Antibody substitutions against a GreA/GreB family elongation factor

The target is a GreA/GreB family elongation factor from Myxococcia.

Target sequence: MDVKSHFIEELKQVYRDRIASAGRAESEAAAEADQVHADARQREDAKSAAMLGRLESGHRRRRRQAVAEMESLLEFAEKGLRRFAAADRVDLGALVDVRIEDDGGEEERTLFFLPVGAGAELAGPGGDGWVQVVTPRSPVGKALLRARAGDSFEIVIDGRDREWTVVDVG

Starting antibody Fv, with heavy (H:) and light (L:) chains each numbered sequentially: VH: QVQLQQSRAELARPGASVKMSCKASGYKSTNYFIQWVKQRPGQALEWIGYIPVDVGEAKNNQKFKDKATLTADKSSSTAYMQLSSLTSDDSAVYYCARGKFIRSYWGQGTTLTVSS VL: DIVLTQSPAILSVTPGDSVSLSCRASQSVESGLHWYQQRSHESPRLLITYASNRASGIPSRFSGNGSGTDFTLNINSVETEDFGMYFCQQTNPEGTTFGGGTKLEIK

Co-folded model of the target and the binder:
């Protein structure tokens, strides 16, 4: 199993955990709403039951979204993970080293360019560090798509303007 | 350019303890581990353990669990290794390293000499 | 513990030769095997990660292959700066080990 396959398995586990967590929250909200309805004697108890029902629906929506994203990840991984040469342009499946600069200094990150999983941090095997997942829909992902090593761009996130430089593609 | 700067060479007596440092030069970095490696003269590399700089919870090679204690100071981007109960077998060069999936950085090494 | 066995221990070649260095794991490490170069009195330098991925800045004359237990580092057309020690390293959730090394020396 290569390193990209390892990260895909880590991301699958992130989605499994999200699905389970949202499912438990959905079931807990449903059970609590049923208890409030069974005990309802006044208008205030009915309002509480209605609020718990809306919470259940929110958790169900989050669970279904996580399932759909995991299915999208599985479809992507089934096609096989491309190996990128250093001179290639960034595309789905690339590992990308970036340097990020602002007035406060510089930092480096390793990003994994994927169709889903934005913002997930995936641990490397054996203490090799973490990668951060980016998708084509994010500001960083839009700038990264088709970029080459050496390319620089400015990205504003939360009102903060920082310069991103692609260092390596792999 | 990222560099790992290790503390100066140490000369110690048997039974003493020493504490070495490994500092990332001038940059914040939050998504890596610092690994520690031992190399006796003319010998292979030997893994001691690693520590996540942000979290500070180490993982040690069982062989070194009573020998080496790994710590980190997130605010200074510095990792530390303390070696205790020194013997002549502890005489070696000790490296810190940071791995990335495309790039890797190594410190210059800290030489420890334990004279009997 | 996973033991990595490197062979040969010493490899004497003339610049321009192509060589292959072997690393064998005592049990499967899948693709979790890495190659390092160490010149005399220098820190190790990463060459290959995860069996076949060339590290940043490493010349194309270096390549790696293998999976499971048997791994090879290839150096096509050895250059004078390539002489030194070569180590393999395995990583897995249980920890990390290194091979004993192969010395590449000028004939």
């Amino acid at each position: 199993m290569d390193v990209k396959s390892h990260f895909i398995e880590e991301l699958k586990q992130v989605y499994r955990d999200r699905i389970a967590s949202a499912g438990r929250a959905e079931s807990e909200a449903a059970a609590e709403a049923d208890q409030v309805h069974a005990d309802a004697r006044q208008r205030e108890d009915a309002k509480s039951a209605a609020m718990l029902g809306r919470l259940e629906s929110g958790h169900r929506r989050r669970r279904r979204q996580a399932v759909a994203e995991m299915e999208s990840l599985l479809e992507f991984a089934e096609k096989g993970l491309r190996r990128f040469a250093a001179a290639d342009r960034v595309d789905l499946g690339a590992l990308v080293d970036v340097r990020i600069e602002d007035d406060g200094g510089e930092e480096e990150r390793t990003l994994f360019f994927l169709p889903v999983g934005a913002g997930a941090e995936l641990a490397g095997p054996g203490g090799d560090g973490w990668v951060q997942v980016v998708t084509p829909r994010s500001p960083v992902g839009k700038a990264l798509l088709r970029a080459r090593a050496g390319d620089s761009f400015e990205i504003v996130i939360d009102g903060r303007d920082r310069e991103w430089t692609v260092v390596d593609v792999g | 350019q990222v560099q790992l700067q290790q503390s100066r060479a140490e000369l110690a007596r048997p039974g003493a303890s020493v504490k070495m440092s490994c500092k990332a030069s001038g940059y914040k970095s939050t998504n890596y581990f610092i690994q520690w490696v031992k190399q006796r003269p003319g010998q292979a590399l030997e893994w001691i353990g690693y520590i996540p700089v942000d979290v500070g919870e180490a993982k040690n090679n069982q062989k070194f669990k009573d020998k080496a204690t790994l710590t980190a100071d997130k605010s200074s981007s510095t990792a530390y290794m303390q070696l205790s109960s020194l013997t002549s077998d502890d005489s070696a060069v000790y490296y810190c390293a940071r791995g990335k999936f495309i790039r890797s950085y190594w410190g210059q090494g800290t030489t420890l000499t334990v004279s009997s | 513990d996973i033991v990595l066995t490197q062979s040969p221990a010493i490899l004497s070649v003339t610049p321009g030769d192509s060589v292959s260095l072997s690393c064998r794991a005592s049990q499967s490490v899948e693709s979790g095997l890495h190659w390092y170069q160490q010149r005399s009195h220098e820190s190790p330098r990463l060459l290959i990660t995860y069996a076949s991925n060339r590290a940043s800045g490493i010349p194309s004359r270096f390549s790696g292959n293998g999976s499971g237990t048997d791994f090879t580092l290839n150096i096509n057309s050895v250059e004078t700066e390539d002489f030194g020690m070569y180590f393999c390293q395995q990583t897995n959730p249980e920890g990390t080990t290194f091979g004993g090394g192969t010395k590449l020396e000028i004939k």

All structures and changes in binding described here are computed predictions, not laboratory measurements.

1. Q: What does H:P52V + H:I102F do? H:Pro52 in CDR-H2 grazes target Trp130, while H:Ile102 in CDR-H3 rests on target strand residues Leu95, Asp97 and Asp168. A: Predicted affinity rises sharply, and this becomes the parent sequence. H:Phe102 also reaches target Val96, Val169 and Gly170, whereas H:Val52 makes no lasting contact. The ring's broader coverage probably helps, though neither substitution is tested alone.

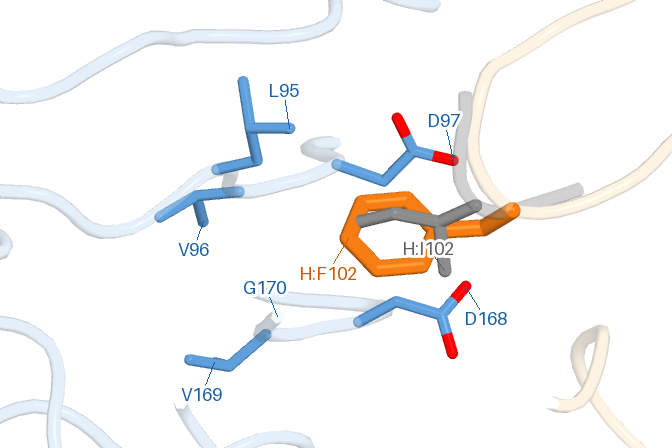
H:I102F beside target Leu95, Asp97 and Asp168, with the old side chain gray, the new one orange and target residues blue. In every panel, a dashed line is a polar contact in that particular model; only those that persist from model to model count as bonds in the text.

2. Q: How does H:K28T + L:G32F + L:T91V fare? H:Lys28 in CDR-H1 shares a backbone hydrogen bond with target Glu106, L:Gly32 in CDR-L1 has no stable contact, and L:Thr91 in CDR-L3 hydrogen-bonds to target Asp128. A: Predicted affinity rises, and all three are kept. L:Phe32 lies against target Met1, Asp2, His6 and Pro125, L:Val91 meets Pro125 and Asp128, and H:Thr28 makes only glancing contact. Nonpolar packing around the proline may outweigh the lost hydrogen bonds.

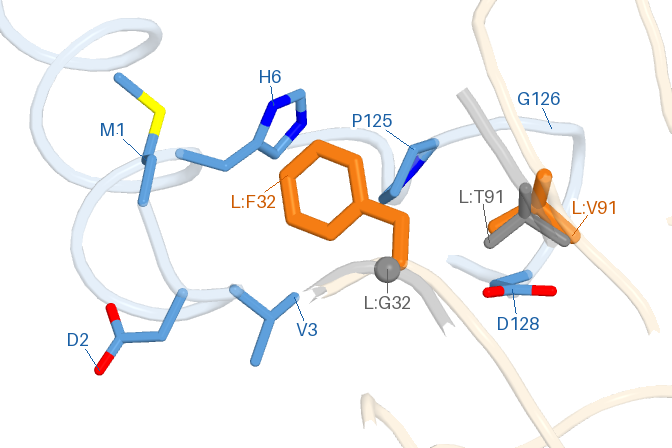
L:T91V and L:G32F with target Met1, His6, Pro125 and Asp128.

3. Q: What follows from H:G26Q + L:Y50R + L:S52D? H:Gly26 in CDR-H1 brushes target Glu106. In CDR-L2, L:Tyr50 contacts target Val3 and Pro125 and hydrogen-bonds to Asp128, while L:Ser52 skims target Arg83. A: Predicted affinity falls, so the parent sequence stands. H:Gln26 hydrogen-bonds to Glu106 and L:Asp52 forms a salt bridge with Arg83, but L:Arg50 retains only Val3. The new polar links seem not to repay the tyrosine's loss.

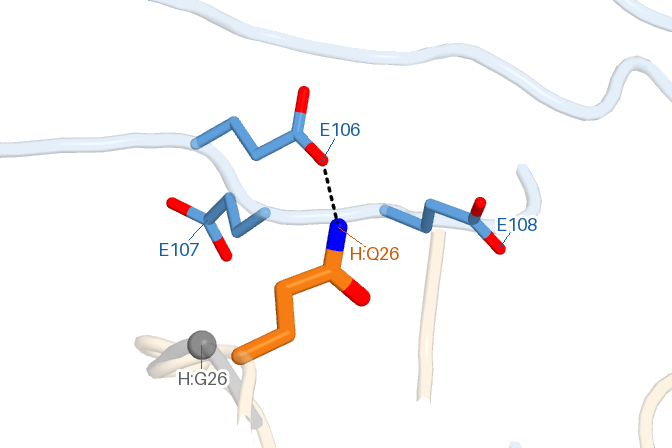
H:G26Q with target Glu106, Glu107 and Glu108.

4. Q: What about H:T28P + L:F32Y + L:Y50F? H:Thr28 grazes target Glu107 and Glu108, while both light-chain rings touch the target's N-terminal region and Pro125. A: There is a steep fall in predicted affinity, and nothing is kept. L:Tyr32 loses target Met1 and Asp2, and L:Phe50 lacks the hydroxyl that bonded to target Asp128. Either loss could matter, as could a loop constrained by proline.

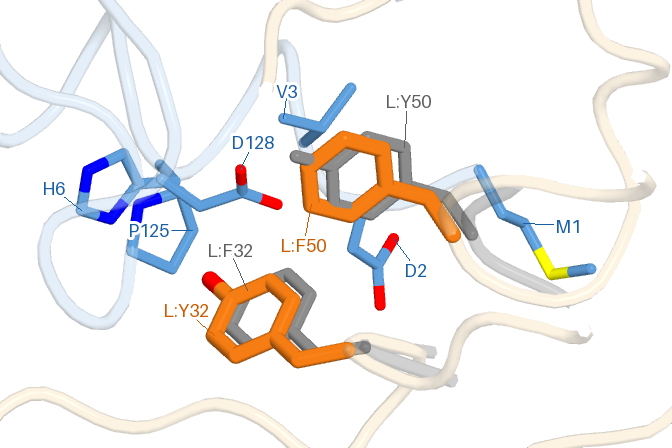
L:F32Y and L:Y50F with target Met1, Asp2, Pro125 and Asp128.

5. Q: What comes of H:F33L + H:F102L + H:Y105F? H:Phe33 in CDR-H1 covers target Gly127, Gly129 and Trp130. In CDR-H3, H:Phe102 spans the target's Leu95 and Asp168 strands, and H:Tyr105 hydrogen-bonds to target Glu108. A: Predicted affinity falls, and the set is dropped. Both leucines cover less than the rings did, and H:Phe105 cannot make the hydrogen bond. These losses plausibly outweigh a new salt bridge from H:Arg103 to Glu108.

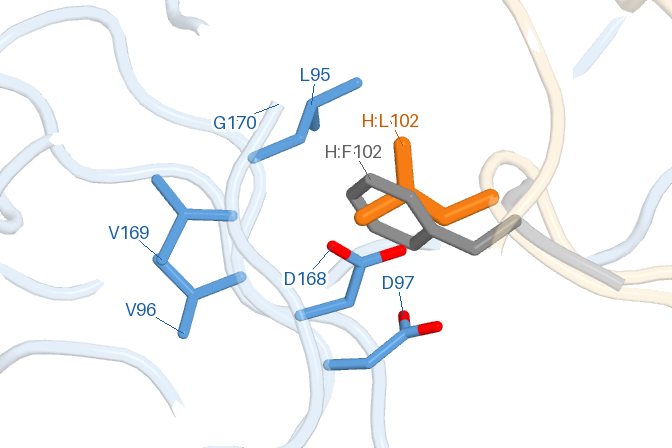
H:F102L with target Leu95, Asp97 and Asp168 to Gly170.

6. Q: How does H:F33W + H:F102L compare? The two phenylalanines sit on the target's Gly127 loop and Leu95 strand patch, respectively. A: The parent sequence stays, as predicted affinity falls. H:Trp33 spreads over target Gly126 to Trp130, but H:Leu102 misses target Leu95 and Gly170. The leucine, shared with the previous round, is a reasonable suspect, although the tryptophan may contribute.

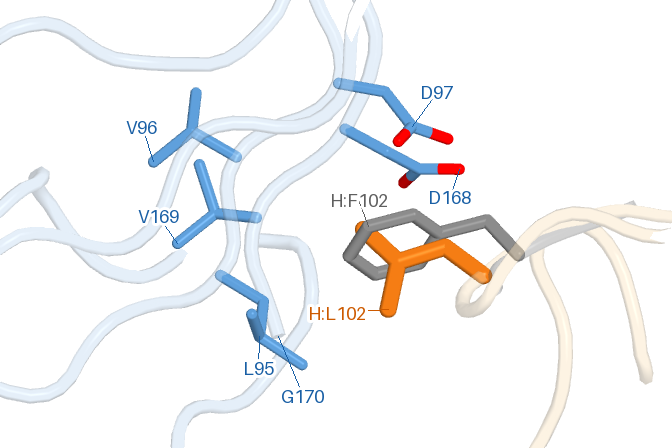
H:F102L with target Leu95, Asp97, Val169 and Gly170.

7. Q: What happens with H:Q35K + H:R103I? H:Gln35 in CDR-H1 hydrogen-bonds to the backbone of target Gly126 and Gly127, and H:Arg103 in CDR-H3 forms a salt bridge with target Asp168. A: Predicted affinity falls a long way, and both are discarded. Neither new residue holds a contact, and the antibody docks differently. One or both polar links probably help set its orientation.

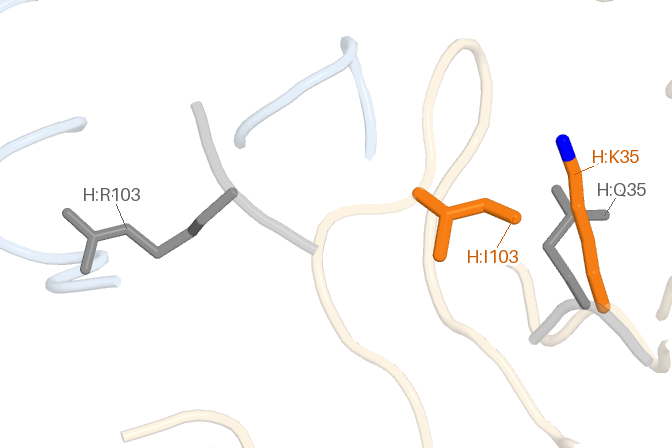
H:Q35K and H:R103I, with the parent antibody laid onto the new pose.

8. Q: What is the effect of H:T28N + H:N31F + L:F32G? In CDR-H1, H:Thr28 skims target Glu107 and Glu108, and H:Asn31 leans on target Trp130. L:Phe32 covers the target's N-terminus and Pro125. A: Predicted affinity falls, leaving the parent sequence in place. H:Phe31 and L:Gly32 make only backbone hydrogen bonds, to target Trp130 and Met1 respectively. This fits a useful role for the L:Phe32 ring without isolating it.

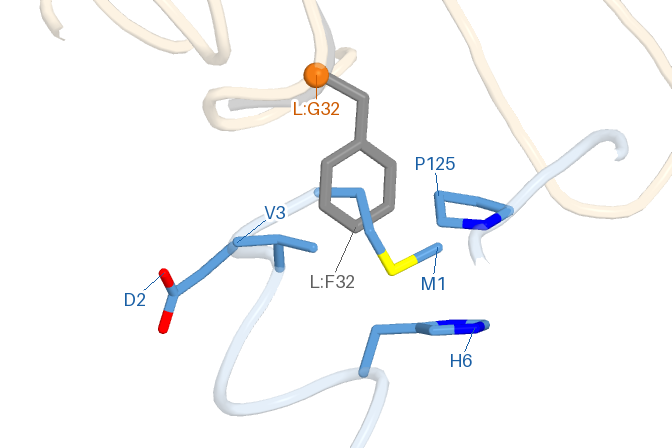
L:F32G with target Met1, Asp2, His6 and Pro125.

9. Q: Where does H:G26A + H:Y27E + L:V91Y lead? Both CDR-H1 residues lightly touch target Glu106, and L:Val91 sits against target Pro125 and Asp128. A: It brings a large fall in predicted affinity and is set aside. L:Tyr91 adds target Gly126, but H:Gln35 loses its bond to that residue and H:Tyr50 leaves target Gly127. The bulky ring may disturb this loop's fit, and H:Glu27 may be repelled by Glu106.

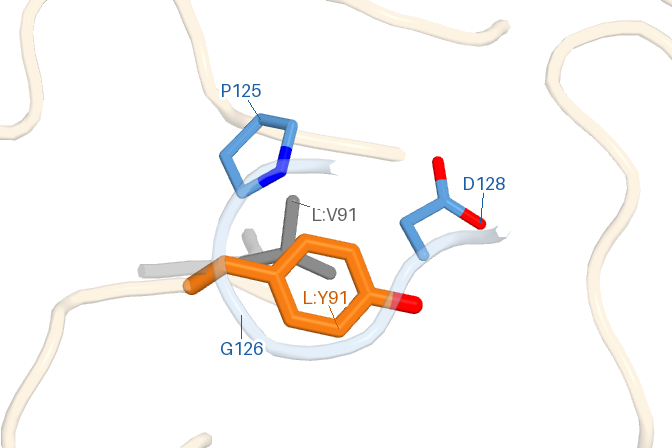
L:V91Y with target Pro125, Gly126 and Asp128.

10. Q: What does H:S29H + H:F102W + H:R103N do? H:Ser29 in CDR-H1 hydrogen-bonds to target Glu107 and Arg109, H:Phe102 covers the strand patch, and H:Arg103 pairs with target Asp168. A: Predicted affinity falls sharply, and none is retained. The variant cannot be placed reliably on the target, so its contacts offer no explanation. An oversized ring and lost polar links are only possibilities.

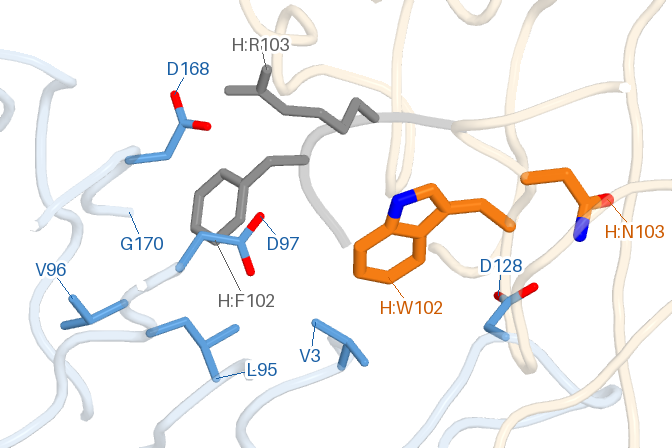
H:F102W and H:R103N laid onto the parent's pose, with target Leu95, Asp97 and Asp168.

11. Q: How does H:K100G fare? H:Lys100 in CDR-H3 forms a salt bridge with target Glu108. A: Predicted affinity rises, and the substitution joins the parent sequence. H:Gly100 only brushes target Asp128 and Gly129, but its neighbours shift: H:Phe101 gains target Leu95 while losing Phe7, and H:Phe102 gains target Thr110. Glycine's small size and flexibility may let both rings settle better, repaying the lost salt bridge.

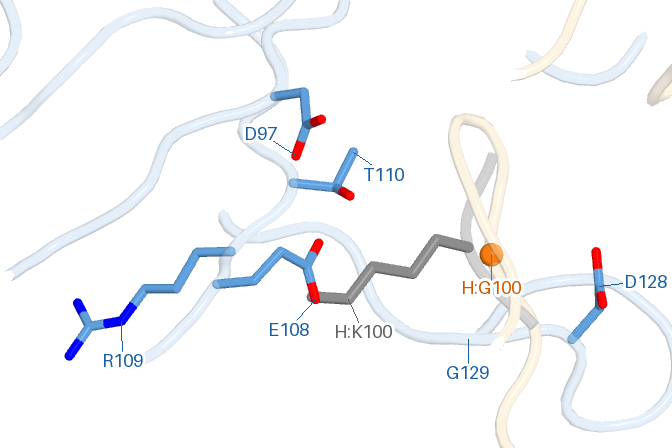
H:K100G with target Glu108, Thr110, Asp128 and Gly129.

12. Q: What results from H:R98K + H:G99D in CDR-H3? H:Arg98 grazes target Glu108, and H:Gly99 grazes target Asp128 and Gly129. A: The pair is dropped because predicted affinity falls. H:Lys98 has no lasting contact, H:Asp99 lies near the like-charged Asp128, and H:Gln35 loses its bonds to the target backbone. Charge repulsion is a likely cause.

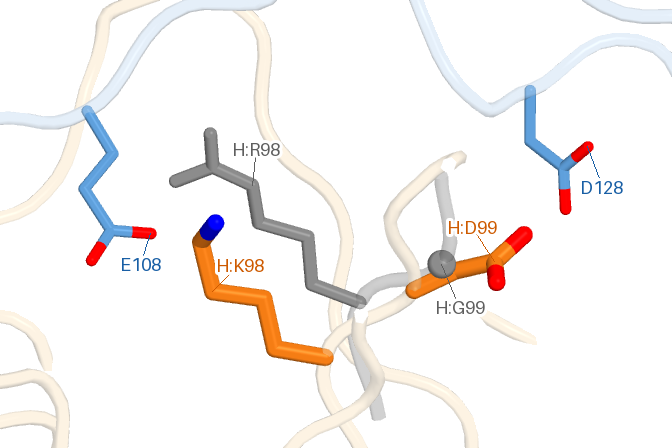
H:G99D and H:R98K with target Glu108 and Asp128.

13. Q: What about H:Y32I? H:Tyr32 in CDR-H1 makes only slight contact with target Trp130. A: Predicted affinity holds about level, and the parent sequence is retained. H:Ile32 touches Trp130 just as lightly, suggesting that this side chain contributes little to the interface.

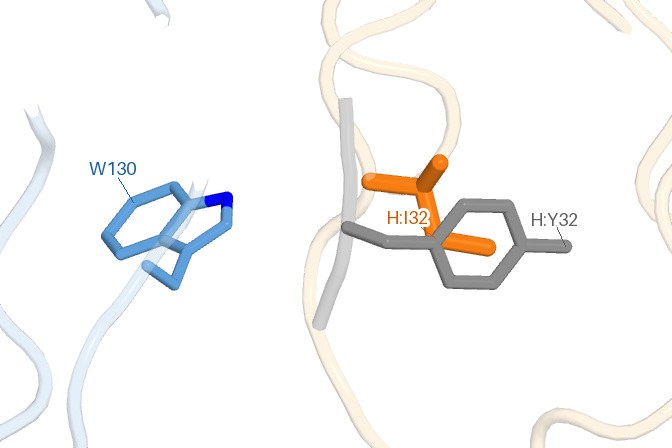
H:Y32I with target Trp130.

14. Q: What follows from H:Y32D + H:F102M? H:Tyr32 skims target Trp130, and H:Phe102 covers the strand patch, now including target Thr110. A: Predicted affinity falls, and neither is adopted. H:Asp32 makes no stable contact, while H:Met102 keeps the patch except for Thr110. A flexible chain may pack less well than a flat ring, though another negative charge facing this acidic site could also cost something.

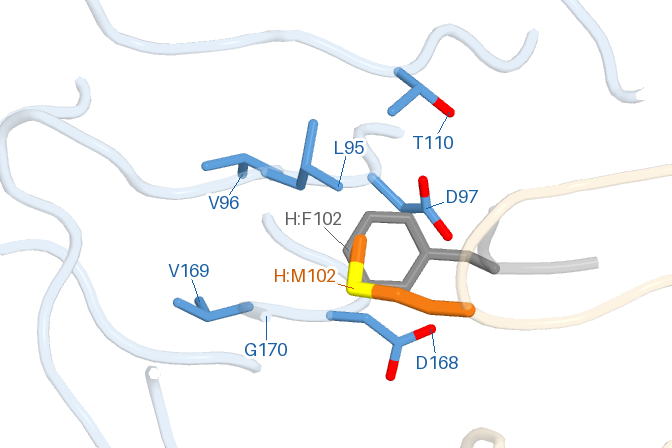
H:F102M with target Leu95, Asp97, Thr110 and Asp168.

15. Q: How does H:G99W + L:S31E + L:S52T compare? H:Gly99 brushes target Asp128 and Gly129, L:Ser31 in CDR-L1 hydrogen-bonds to the backbone of target Met1, and L:Ser52 grazes target Arg83. A: Predicted affinity is essentially unchanged, so the parent sequence stays. H:Trp99 rests on Asp128, L:Glu31 meets target Asp2, and L:Thr52 still grazes Arg83. Gains and losses may cancel, and heavy position 99 appears to have room for an uncharged ring.

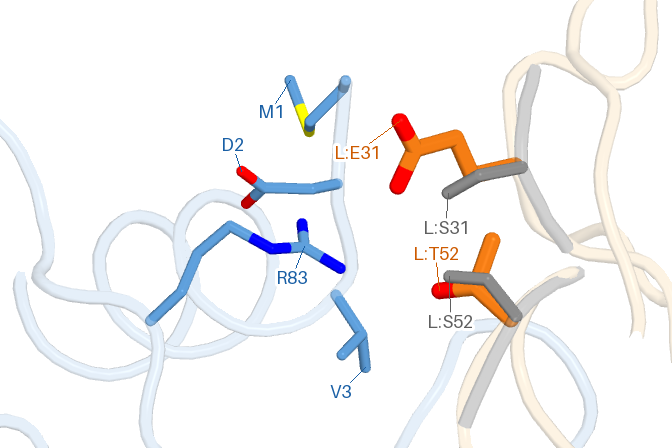
L:S31E and L:S52T with target Met1, Asp2 and Arg83.

The best design overall comes from round 11 and carries H:K28T + H:P52V + H:K100G + H:I102F + L:G32F + L:T91V. Its predicted affinity is far above that of the start, and its interface is modelled with confidence.

Final sequence: VH: QVQLQQSRAELARPGASVKMSCKASGYTSTNYFIQWVKQRPGQALEWIGYIVVDVGEAKNNQKFKDKATLTADKSSSTAYMQLSSLTSDDSAVYYCARGGFFRSYWGQGTTLTVSS VL: DIVLTQSPAILSVTPGDSVSLSCRASQSVESFLHWYQQRSHESPRLLITYASNRASGIPSRFSGNGSGTDFTLNINSVETEDFGMYFCQQVNPEGTTFGGGTKLEIK

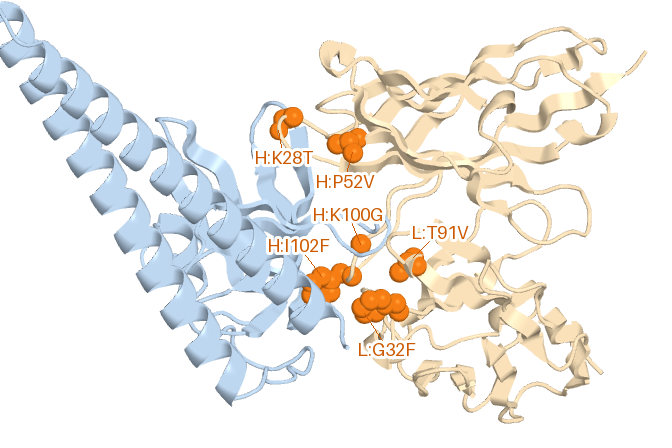
The whole final complex, with the target pale blue, the antibody pale orange and side chains that differ from the start as orange spheres.

The predictions favor phenylalanine on two target surfaces: H:Phe102 across the strands bearing Leu95, Thr110 and Asp168, and L:Phe32 against the N-terminus and Pro125. Compact, nonpolar L:Val91 shares that proline, and H:Phe101 contacts target Val3 and Leu95. Beside it, flexible H:Gly100 is preferred to lysine, the only gain traced to a single substitution.

The target's loop from Gly126 to Asp128 appears to want hydrogen-bond partners: H:Gln35 for its backbone, and L:Tyr50 and L:His34 for Asp128. Positively charged H:Arg103 suits the acidic strands, pairing with target Asp97 in the final model.

The predictions argue against removing H:Gln35, L:Tyr50 or H:Arg103, replacing H:Phe102 or L:Phe32, putting a large ring at light position 91, or placing aspartate at heavy position 99 beside target Asp128. Each of these warnings rests on combined substitutions, so the share belonging to any one position remains an inference.